Scientist: The target is the bacterial ribosomal processing cysteine protease Prp: MIRVEITRGRIKVNGHAGAGAKGSDPVCAAVSTLAWTLIYGISEVIGIEVTILREAKGELEAVWKNDNSREELVLVETVCGSLREIAKKNPKRIIMNDECAS

The starting binder is a nanobody: QVQLQESGGGLVQAGGSLRLSCAAAGRTDSIFIMGWFRQAPGKEREFVGTMSKSGGLTYYADSVKGRFIISRDNAKNTVYLQMNSLKPEDTAVYYCAASEDIRAFEGGYFYWGQGTQVTVSS

The two are predicted to dock like this:
């Protein structure tokens, strides 16, 4: 069970522990890729400082100051929408808590 | 190839400070993350902290948060580790590390420096 929490200014992903090998679980790989896409876009493309609070196997948490920019909103909503679609197709694998609203 | 050269290690009293430097040479344009690891005698190498080349992404080990600060000078392709409030348990060989992958801890690999000794006396 993968747990995803995403808001403007924070993302937390837990629960792909026990997957064994990286890339052996397509659902875990998809969630991880989207989470790191968000982090990369915030920090390296938009230029908002991101702090990793926790990064271990099966755990990722990052925070940034939401600057209320259109760029941050568009990116967060895009990643949130993609994660929501994956969660809908994998309801026994993914629990998603988000405040992206739509 | 990327070559990493550490400097600034030495002997310091507990409560003191020390600043390490790591200069990168070679094909540095592919480096995404630079940072620091350390290895105490008889222990496994442990993560200390990293910063993206842009400075926009940071991560520190819990054991050094608030005491150690990573900074960078992009013009010199150099990353620094400011170590404050040093304790005897900070005694270790400190290694500079660099990676081309933002997800280096998830199965990627690092380029490594030779290491520089930091000794904190009580």
């Amino acid at each position: 069970m993968i747990r995803v929490e995403i808001t403007r200014g924070r993302i937390k992903v837990n629960g792909h522990a026990g997957a064994g090998a990286k890339g052996s679980d397509p659902v875990c790989a998809a969630v991880s890729t989207l989470a790191w896409t968000l982090i990369y876009g915030i920090s390296e493309v938009i230029g908002i400082e991101v702090t990793i609070l926790r990064e271990a196997k099966g755990e990722l948490e990052a925070v940034w100051k939401n600057d209320n920019s259109r760029e941050e909103l568009v990116l967060v909503e895009t990643v949130c929408g993609s994660l929501r679609e994956i969660a809908k197709k994998n309801p026994k694998r993914i629990i998603m808590n988000d405040e992206c609203a739509s | 190839q990327v070559q990493l050269q550490e400097s600034g290690g030495g002997l310091v009293q507990a409560g003191g400070s020390l600043r390490l430097s790591c200069a990168a040479a070679g094909r540095t344009d592919s480096i995404f993350i630079m940072g620091w690891f350390r290895q105490a005698p008889g222990k496994e190498r442990e993560f200390v902290g990293t910063m993206s080349k842009s400075g926009g992404l940071t991560y520190y080990a819990d054991s050094v948060k608030g005491r150690f600060i990573i900074s960078r000078d992009n013009a010199k392709n150099t990353v620094y580790l400011q170590m404050n409030s040093l304790k005897p348990e900070d005694t270790a060989v400190y290694y500079c590390a660099a990676s081309e992958d933002i997800r280096a801890f998830e199965g990627g690999y690092f380029y490594w420096g030779q290491g520089t000794q930091v000794t904190v006396s009580s």

Where do they meet, numbering each chain sequentially rather than by an antibody scheme?

Colleague: The structures and binding effects here all come from computation, not measurement. The binder's CDR2 loop pairs its backbone with a target strand at Val50 and Ile52, and reaches target Ile39 and Glu44 on a neighbouring helix. CDR1 touches target Tyr40, while CDR3 lies against target Trp36, Tyr40 and Glu55.

Scientist: The first step edits the binder with S52R and Y59W. What happens?

Colleague: The pair ranks worse than the start. Binder Ser52 originally hydrogen-bonds to target Glu44, while binder Tyr59 rests against target Ile52 and Glu55 and bonds to the latter's backbone. The variant has no reliable placement. Either larger side chain might crowd the interface, but their effects can't be separated.

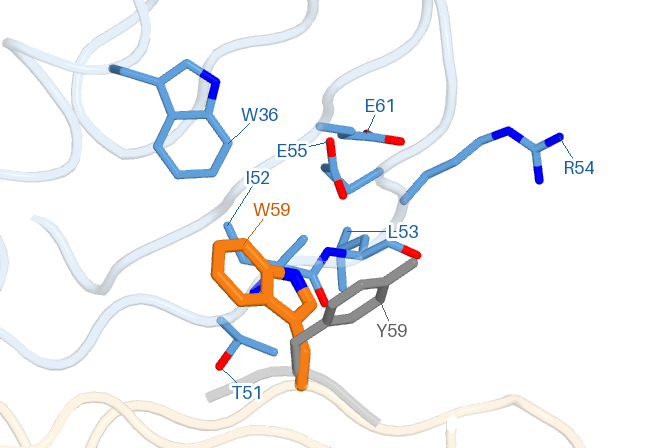
Y59W is shown near target Ile52, Arg54 and Glu55, with the old side chain gray, the new one orange and target residues blue. The close-ups each come from a single predicted structure, whose polar contacts are dashed; only those that persist from model to model count as bonds in the text.

Scientist: Back on the starting design, what does R103L do?

Colleague: It is predicted to bind more weakly. Binder Arg103 lies against target Trp36 and hydrogen-bonds to target Ser32. Leucine's position is uncertain, but it lacks arginine's reach and flat, charged tip, which may suit the tryptophan ring.

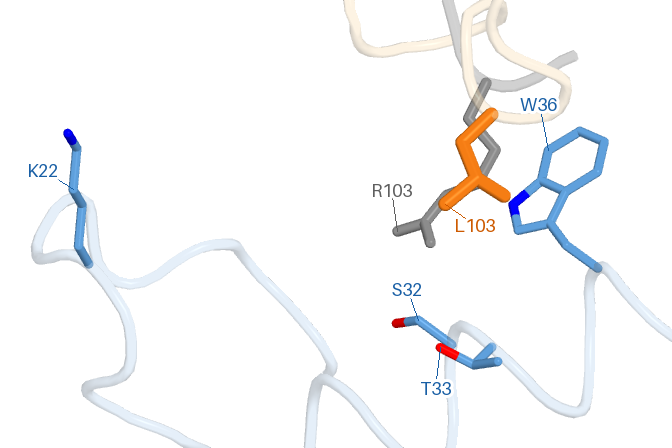
R103L is shown with target Ser32 and Trp36.

Scientist: And F105D?

Colleague: That edit is predicted to be tolerated, ranking about level, so the start remains the running best. Binder Phe105 touches target Glu55, whereas aspartate finds no lasting partner. Binder Glu106 also loses its hydrogen bond to target Trp36 and its closeness to the like charge of target Glu55, so losses and relief may cancel.

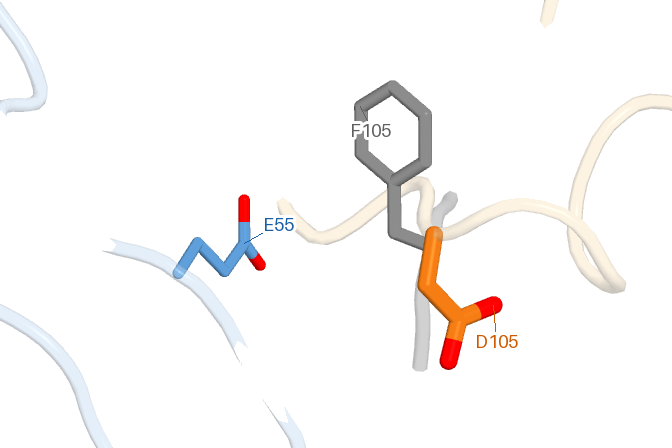
F105D is shown beside target Glu55.

Scientist: How about I102N, in the same loop?

Colleague: It is predicted to be harmful. Binder Ile102 nestles against target Trp36 and Tyr40, and with asparagine the complex is no longer clearly defined. A polar amide is probably a poor substitute for hydrocarbon against these aromatic rings.

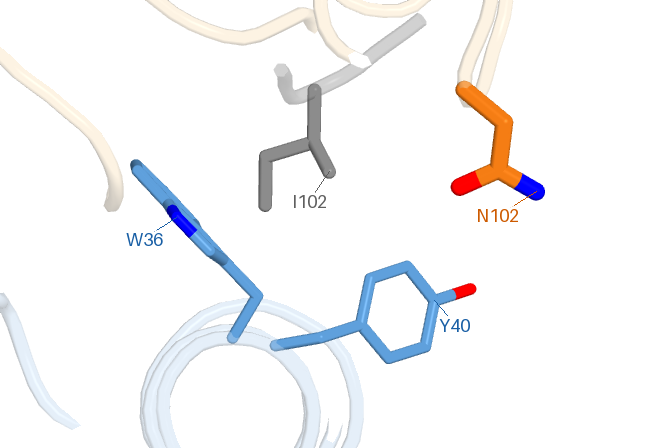
I102N is shown with target Trp36 and Tyr40.

Scientist: What does Y59T do alone?

Colleague: The design ranks worse. No dependable structure emerges, but threonine is probably too short to span target Ile52 and Glu55 as the binder's tyrosine ring does.

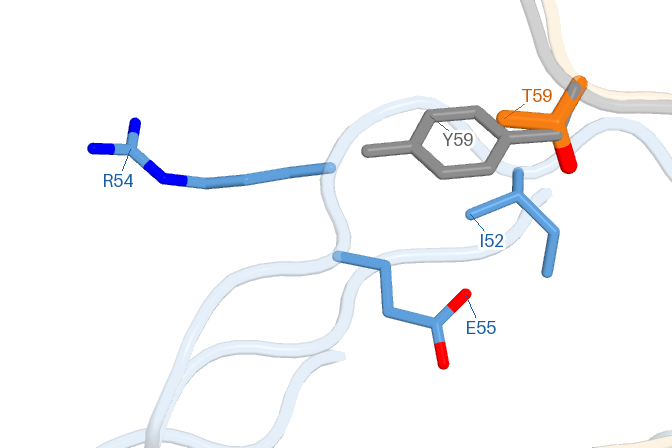
Y59T is shown near target Ile52, Arg54 and Glu55.

Scientist: Suppose S52P and R103H come together.

Colleague: They are predicted to be damaging, and the binder's placement becomes uncertain. Proline removes the hydroxyl that bonds to target Glu44 and constrains the backbone. Histidine may fall short of arginine's contacts with target Ser32 and Trp36. Either edit could be responsible.

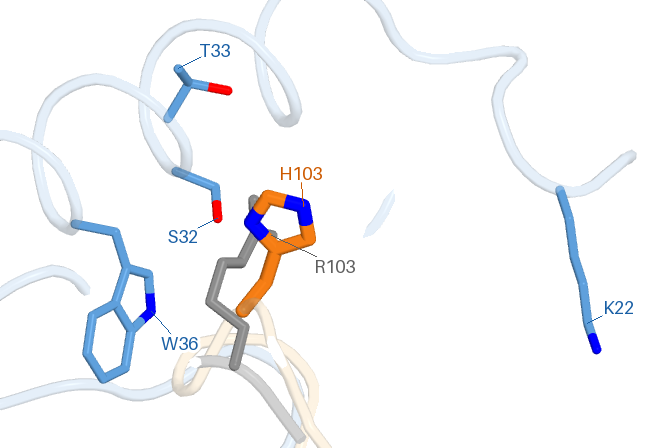
R103H is shown with target Ser32 and Trp36.

Scientist: What about S54A with L57M?

Colleague: This variant is predicted to bind worse. Binder Ser54 also hydrogen-bonds to target Glu44, which alanine's side chain cannot do. Binder Leu57 fits against target Ile39, Val50 and Ile52, a hydrophobic patch that flexible methionine may fill less well. Both are inferences, since the new contacts are unresolved.

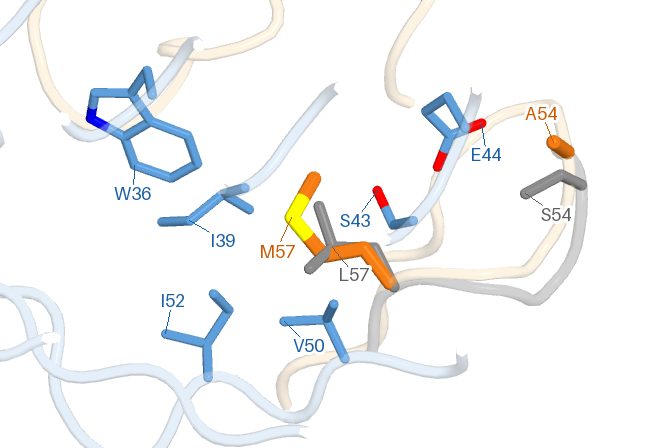
L57M and S54A are shown with target Ile39, Glu44, Val50 and Ile52.

Scientist: And F32L with S52D?

Colleague: That step ranks worse, with no trustworthy arrangement of the chains. F32L removes the ring that meets target Tyr40, and S52D puts a negative charge where serine bonds to target Glu44. Repulsion is plausible, though the lost ring could matter too.

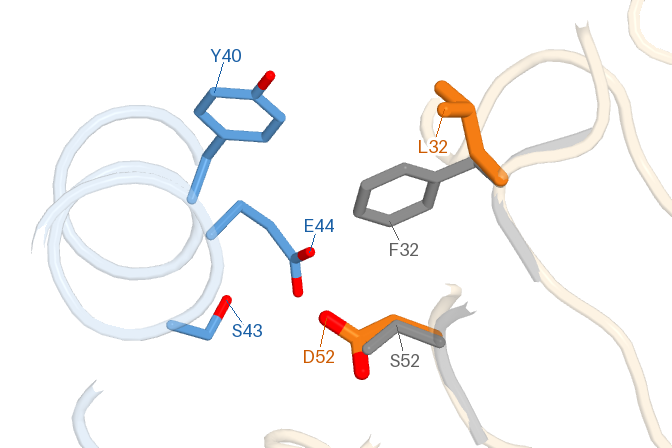
S52D and F32L are shown near target Tyr40, Ser43 and Glu44.

Scientist: What comes of A104V?

Colleague: It is predicted to bind far more tightly and becomes the running best. Binder Ala104 has no persistent target contact, but Val104 hydrogen-bonds through its backbone to target Glu55, and so now does binder Phe105. Binder Arg103 gives up its bond to target Ser32, so that bond looks dispensable. Because the new bonds come from the backbone, branched valine probably works by favoring a loop shape that presents them to the glutamate.

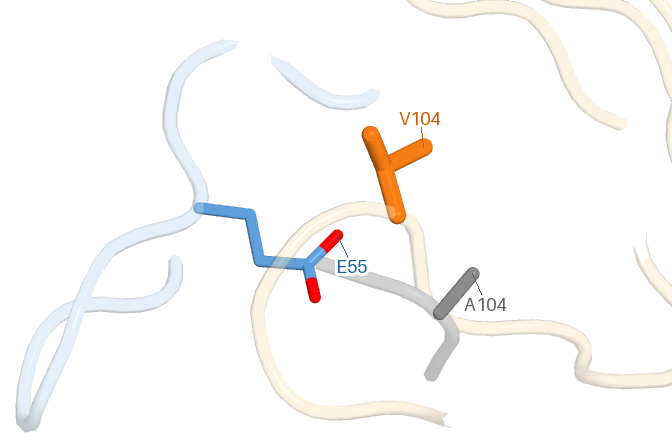
A104V is shown beside target Glu55.

Scientist: With A104V carried forward, what do Y59I and F105R do?

Colleague: Together they rank far worse. In the running best, binder Tyr59 covers target Ile52, Arg54 and Glu55, and binder Phe105 both touches and bonds to that glutamate. The variant can't be placed with confidence. Arginine might seem a natural partner for an acid, but any attraction apparently fails to make up for replacing both rings.

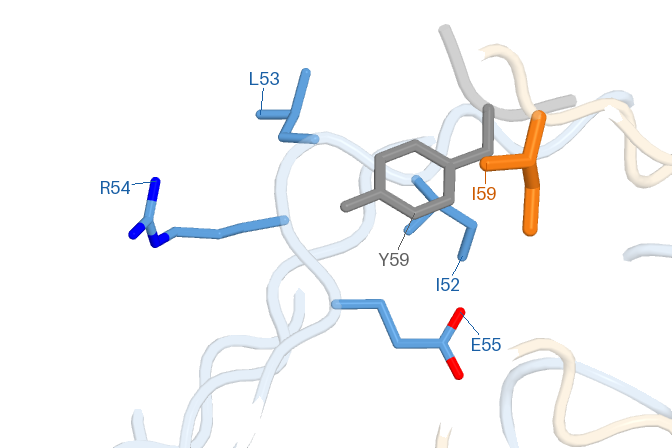
Y59I is shown along target Ile52, Leu53, Arg54 and Glu55.

Scientist: What about F105D again, now beside binder Val104?

Colleague: Here it is predicted to bind far more weakly, and no convincing complex emerges. The same edit is neutral in the starting design, where the backbone of binder residue 105 isn't bonded to target Glu55. Once the loop engages that glutamate, an added negative charge probably costs much more. An edit's effect can depend on its neighbours.

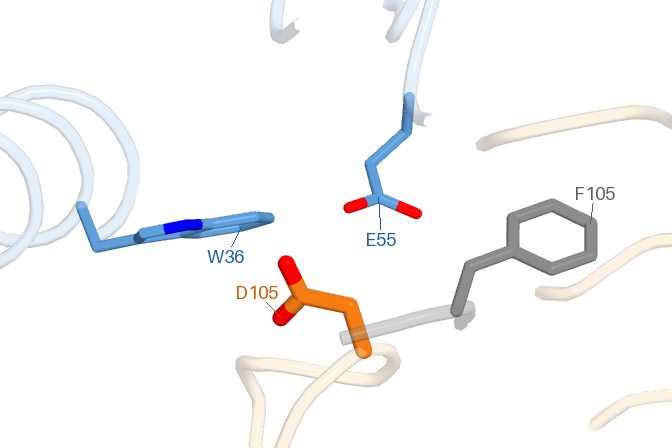
F105D is shown with target Trp36 and Glu55.

Scientist: And F105L?

Colleague: It ranks worse than the running best. Binder Leu105 keeps both the backbone bond and the packing with target Glu55, so the contacts don't explain the drop. The broader ring may simply support the loop better.

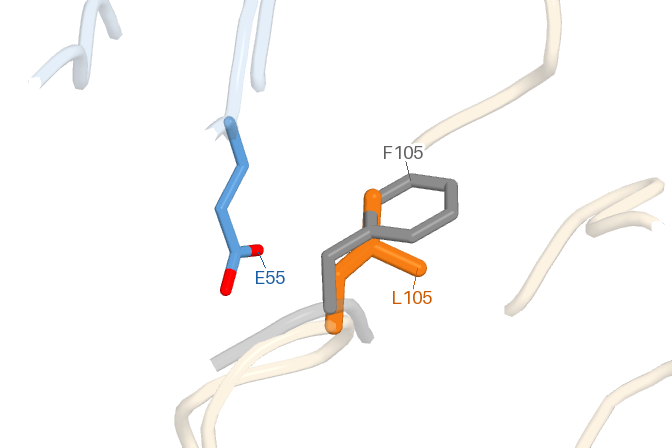
F105L is shown next to target Glu55.

Scientist: How do G56R and G108A fare?

Colleague: The combination is predicted to bind worse. Binder Arg56 keeps glycine's backbone pairing with target Val50, adds contact with target Ser43 and Gly47, and bonds to that serine's backbone. Binder residue 108 has no stable target contact before or after. However, binder Phe105 loses its backbone bond to target Glu55, which may outweigh the gains. Either edit could cause that loss.

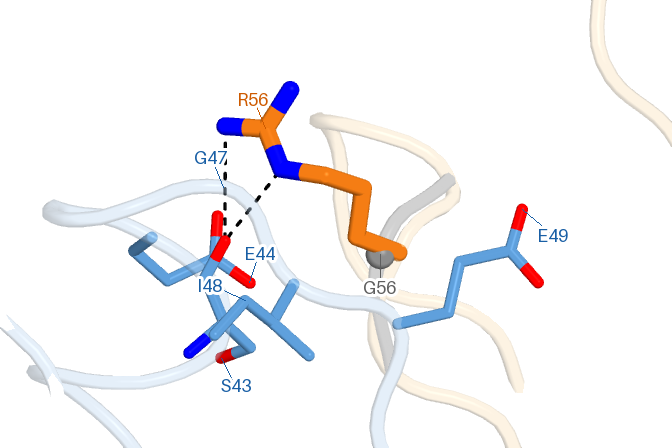
G56R is shown near target Ser43, Gly47 and Glu49.

Scientist: What does L57I do?

Colleague: It is predicted to be severely damaging, leaving the binding geometry unresolved. Isoleucine has leucine's size and hydrophobic character but branches closer to the backbone. The patch formed by target Ile39, Val50 and Ile52 therefore seems to select for shape as well.

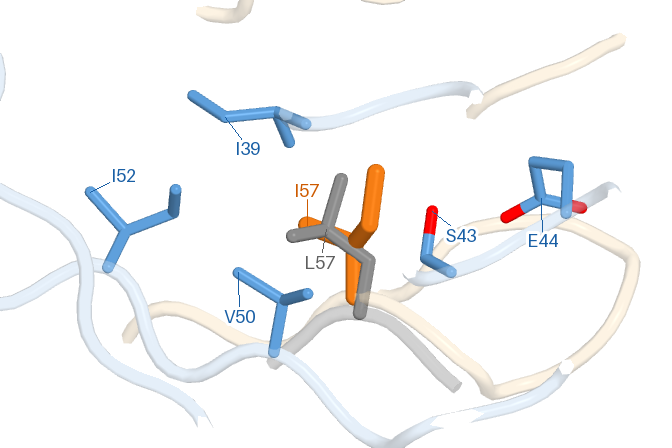
L57I is shown with target Ile39, Val50 and Ile52.

Scientist: And G56A with F105I?

Colleague: This step ranks worse. Binder Ala56 keeps the pairing with target Val50 and touches target Ser43, while binder Ile105 leaves target Glu55 for target Trp36, losing the backbone bond. Elsewhere, binder Ile102 gains contact with target Glu44 as binder Phe32 loses it. Binder Leu57 also parts from target Ile39, and binder Tyr59 from target Arg54. The whole interface seems to shift, though neither edit can be singled out.

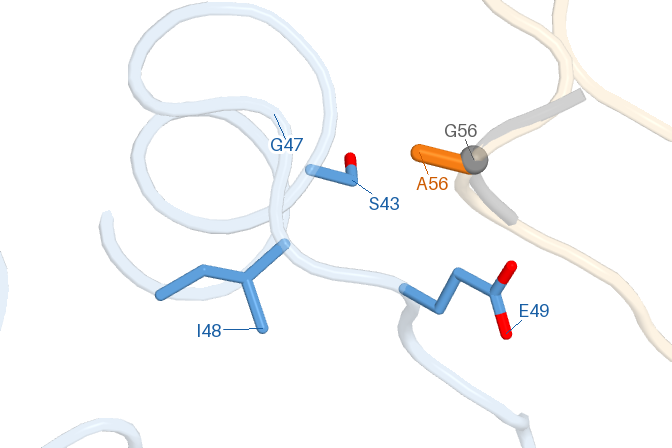
G56A is shown near target Ser43 and Gly47.

Scientist: What happens with T58R and E106W?

Colleague: The design is predicted to bind far worse and has no credible placement. In the running best, binder Thr58 pairs its backbone with target Val50 and Ile52, and the backbone of binder Glu106 bonds to target Glu55. Losing strand-favoring threonine or adding bulky tryptophan could disturb those bonds, even though E106W removes a negative charge near the target's glutamate.

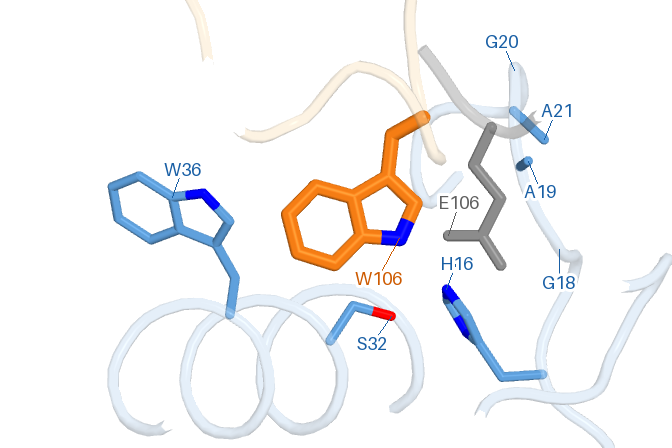
E106W is shown with target His16, Ser32 and Trp36.

Scientist: How about G56Q with Y59F?

Colleague: The pair ranks better, and both edits join A104V in the running best. Binder Gln56 preserves the pairing with target Val50, lies against target Ser43, Gly47 and Glu49, and hydrogen-bonds to that glutamate's backbone. Binder Phe59 still covers target Ile52, Arg54 and Glu55, although tyrosine's hydrogen bond is gone. Binder Glu106 also no longer sits near the like charge of target Glu55. Glutamine's added contacts are a plausible source of the gain, but no variant isolates either edit.

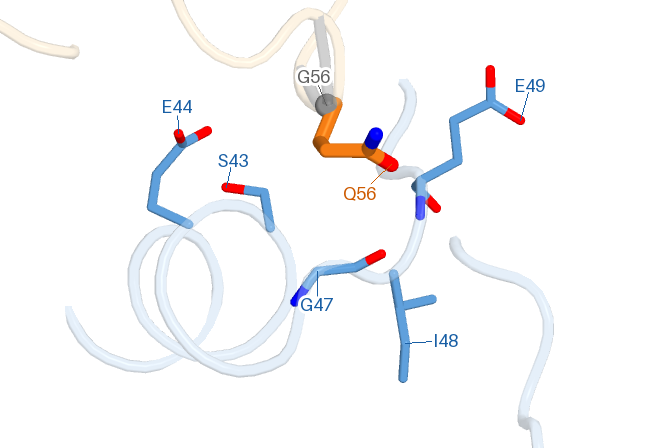
G56Q is shown with target Ser43, Gly47 and Glu49.

Scientist: From there, what does Q56Y do?

Colleague: It is predicted to be harmless, ranking about the same, so the running best keeps Gln56. Tyrosine retains the pairing with target Val50 and the contacts with target Ser43, Gly47 and Glu49. It adds target Ile48 but loses the bond to the backbone of target Glu49, perhaps an even trade.

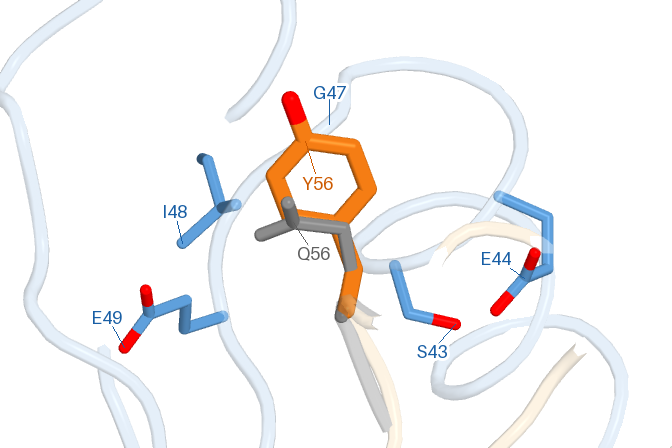
Q56Y is shown with target Ser43, Gly47, Ile48 and Glu49.

Scientist: Which design is best overall?

Colleague: The one carrying G56Q, Y59F and A104V, which ranks far better than the start and has a confidently predicted interface: QVQLQESGGGLVQAGGSLRLSCAAAGRTDSIFIMGWFRQAPGKEREFVGTMSKSGQLTFYADSVKGRFIISRDNAKNTVYLQMNSLKPEDTAVYYCAASEDIRVFEGGYFYWGQGTQVTVSS

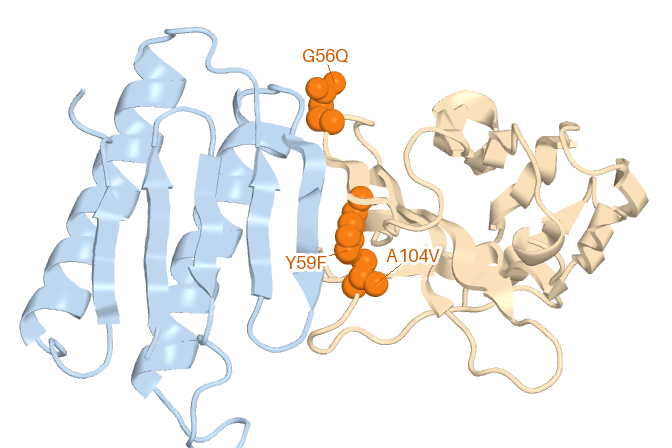
The whole final complex is shown with the target pale blue, the binder pale orange and the side chains changed by G56Q, Y59F and A104V as orange spheres.

Scientist: So what does this target want from a binder?

Colleague: The predictions favor backbone hydrogen bonds supported by well-fitted side chains. Binder residues 56 and 58 pair with the target strand at Val50 and Ile52, while binder residues 104 and 105 bond to target Glu55. Valine at 104 gives the clearest gain, and beside it phenylalanine is the best residue tried at 105.

Around those bonds, they favor binder Leu57 on the hydrophobic patch, binder Ile102 against target Trp36 and Tyr40, and binder Arg103 along that tryptophan. Binder position 59 suits phenylalanine or tyrosine, and with phenylalanine there, glutamine and tyrosine serve about equally at 56. Binder Phe32 against target Tyr40, and binder Ser52 and Ser54 facing target Glu44, look worth keeping, though the evidence comes only from paired edits.

In the binder, the predictions argue against isoleucine at 57, threonine at 59, asparagine at 102, leucine at 103, and aspartate at 105 once valine precedes it. They also disfavor extra contacts that come at the cost of CDR3's backbone bonds to target Glu55.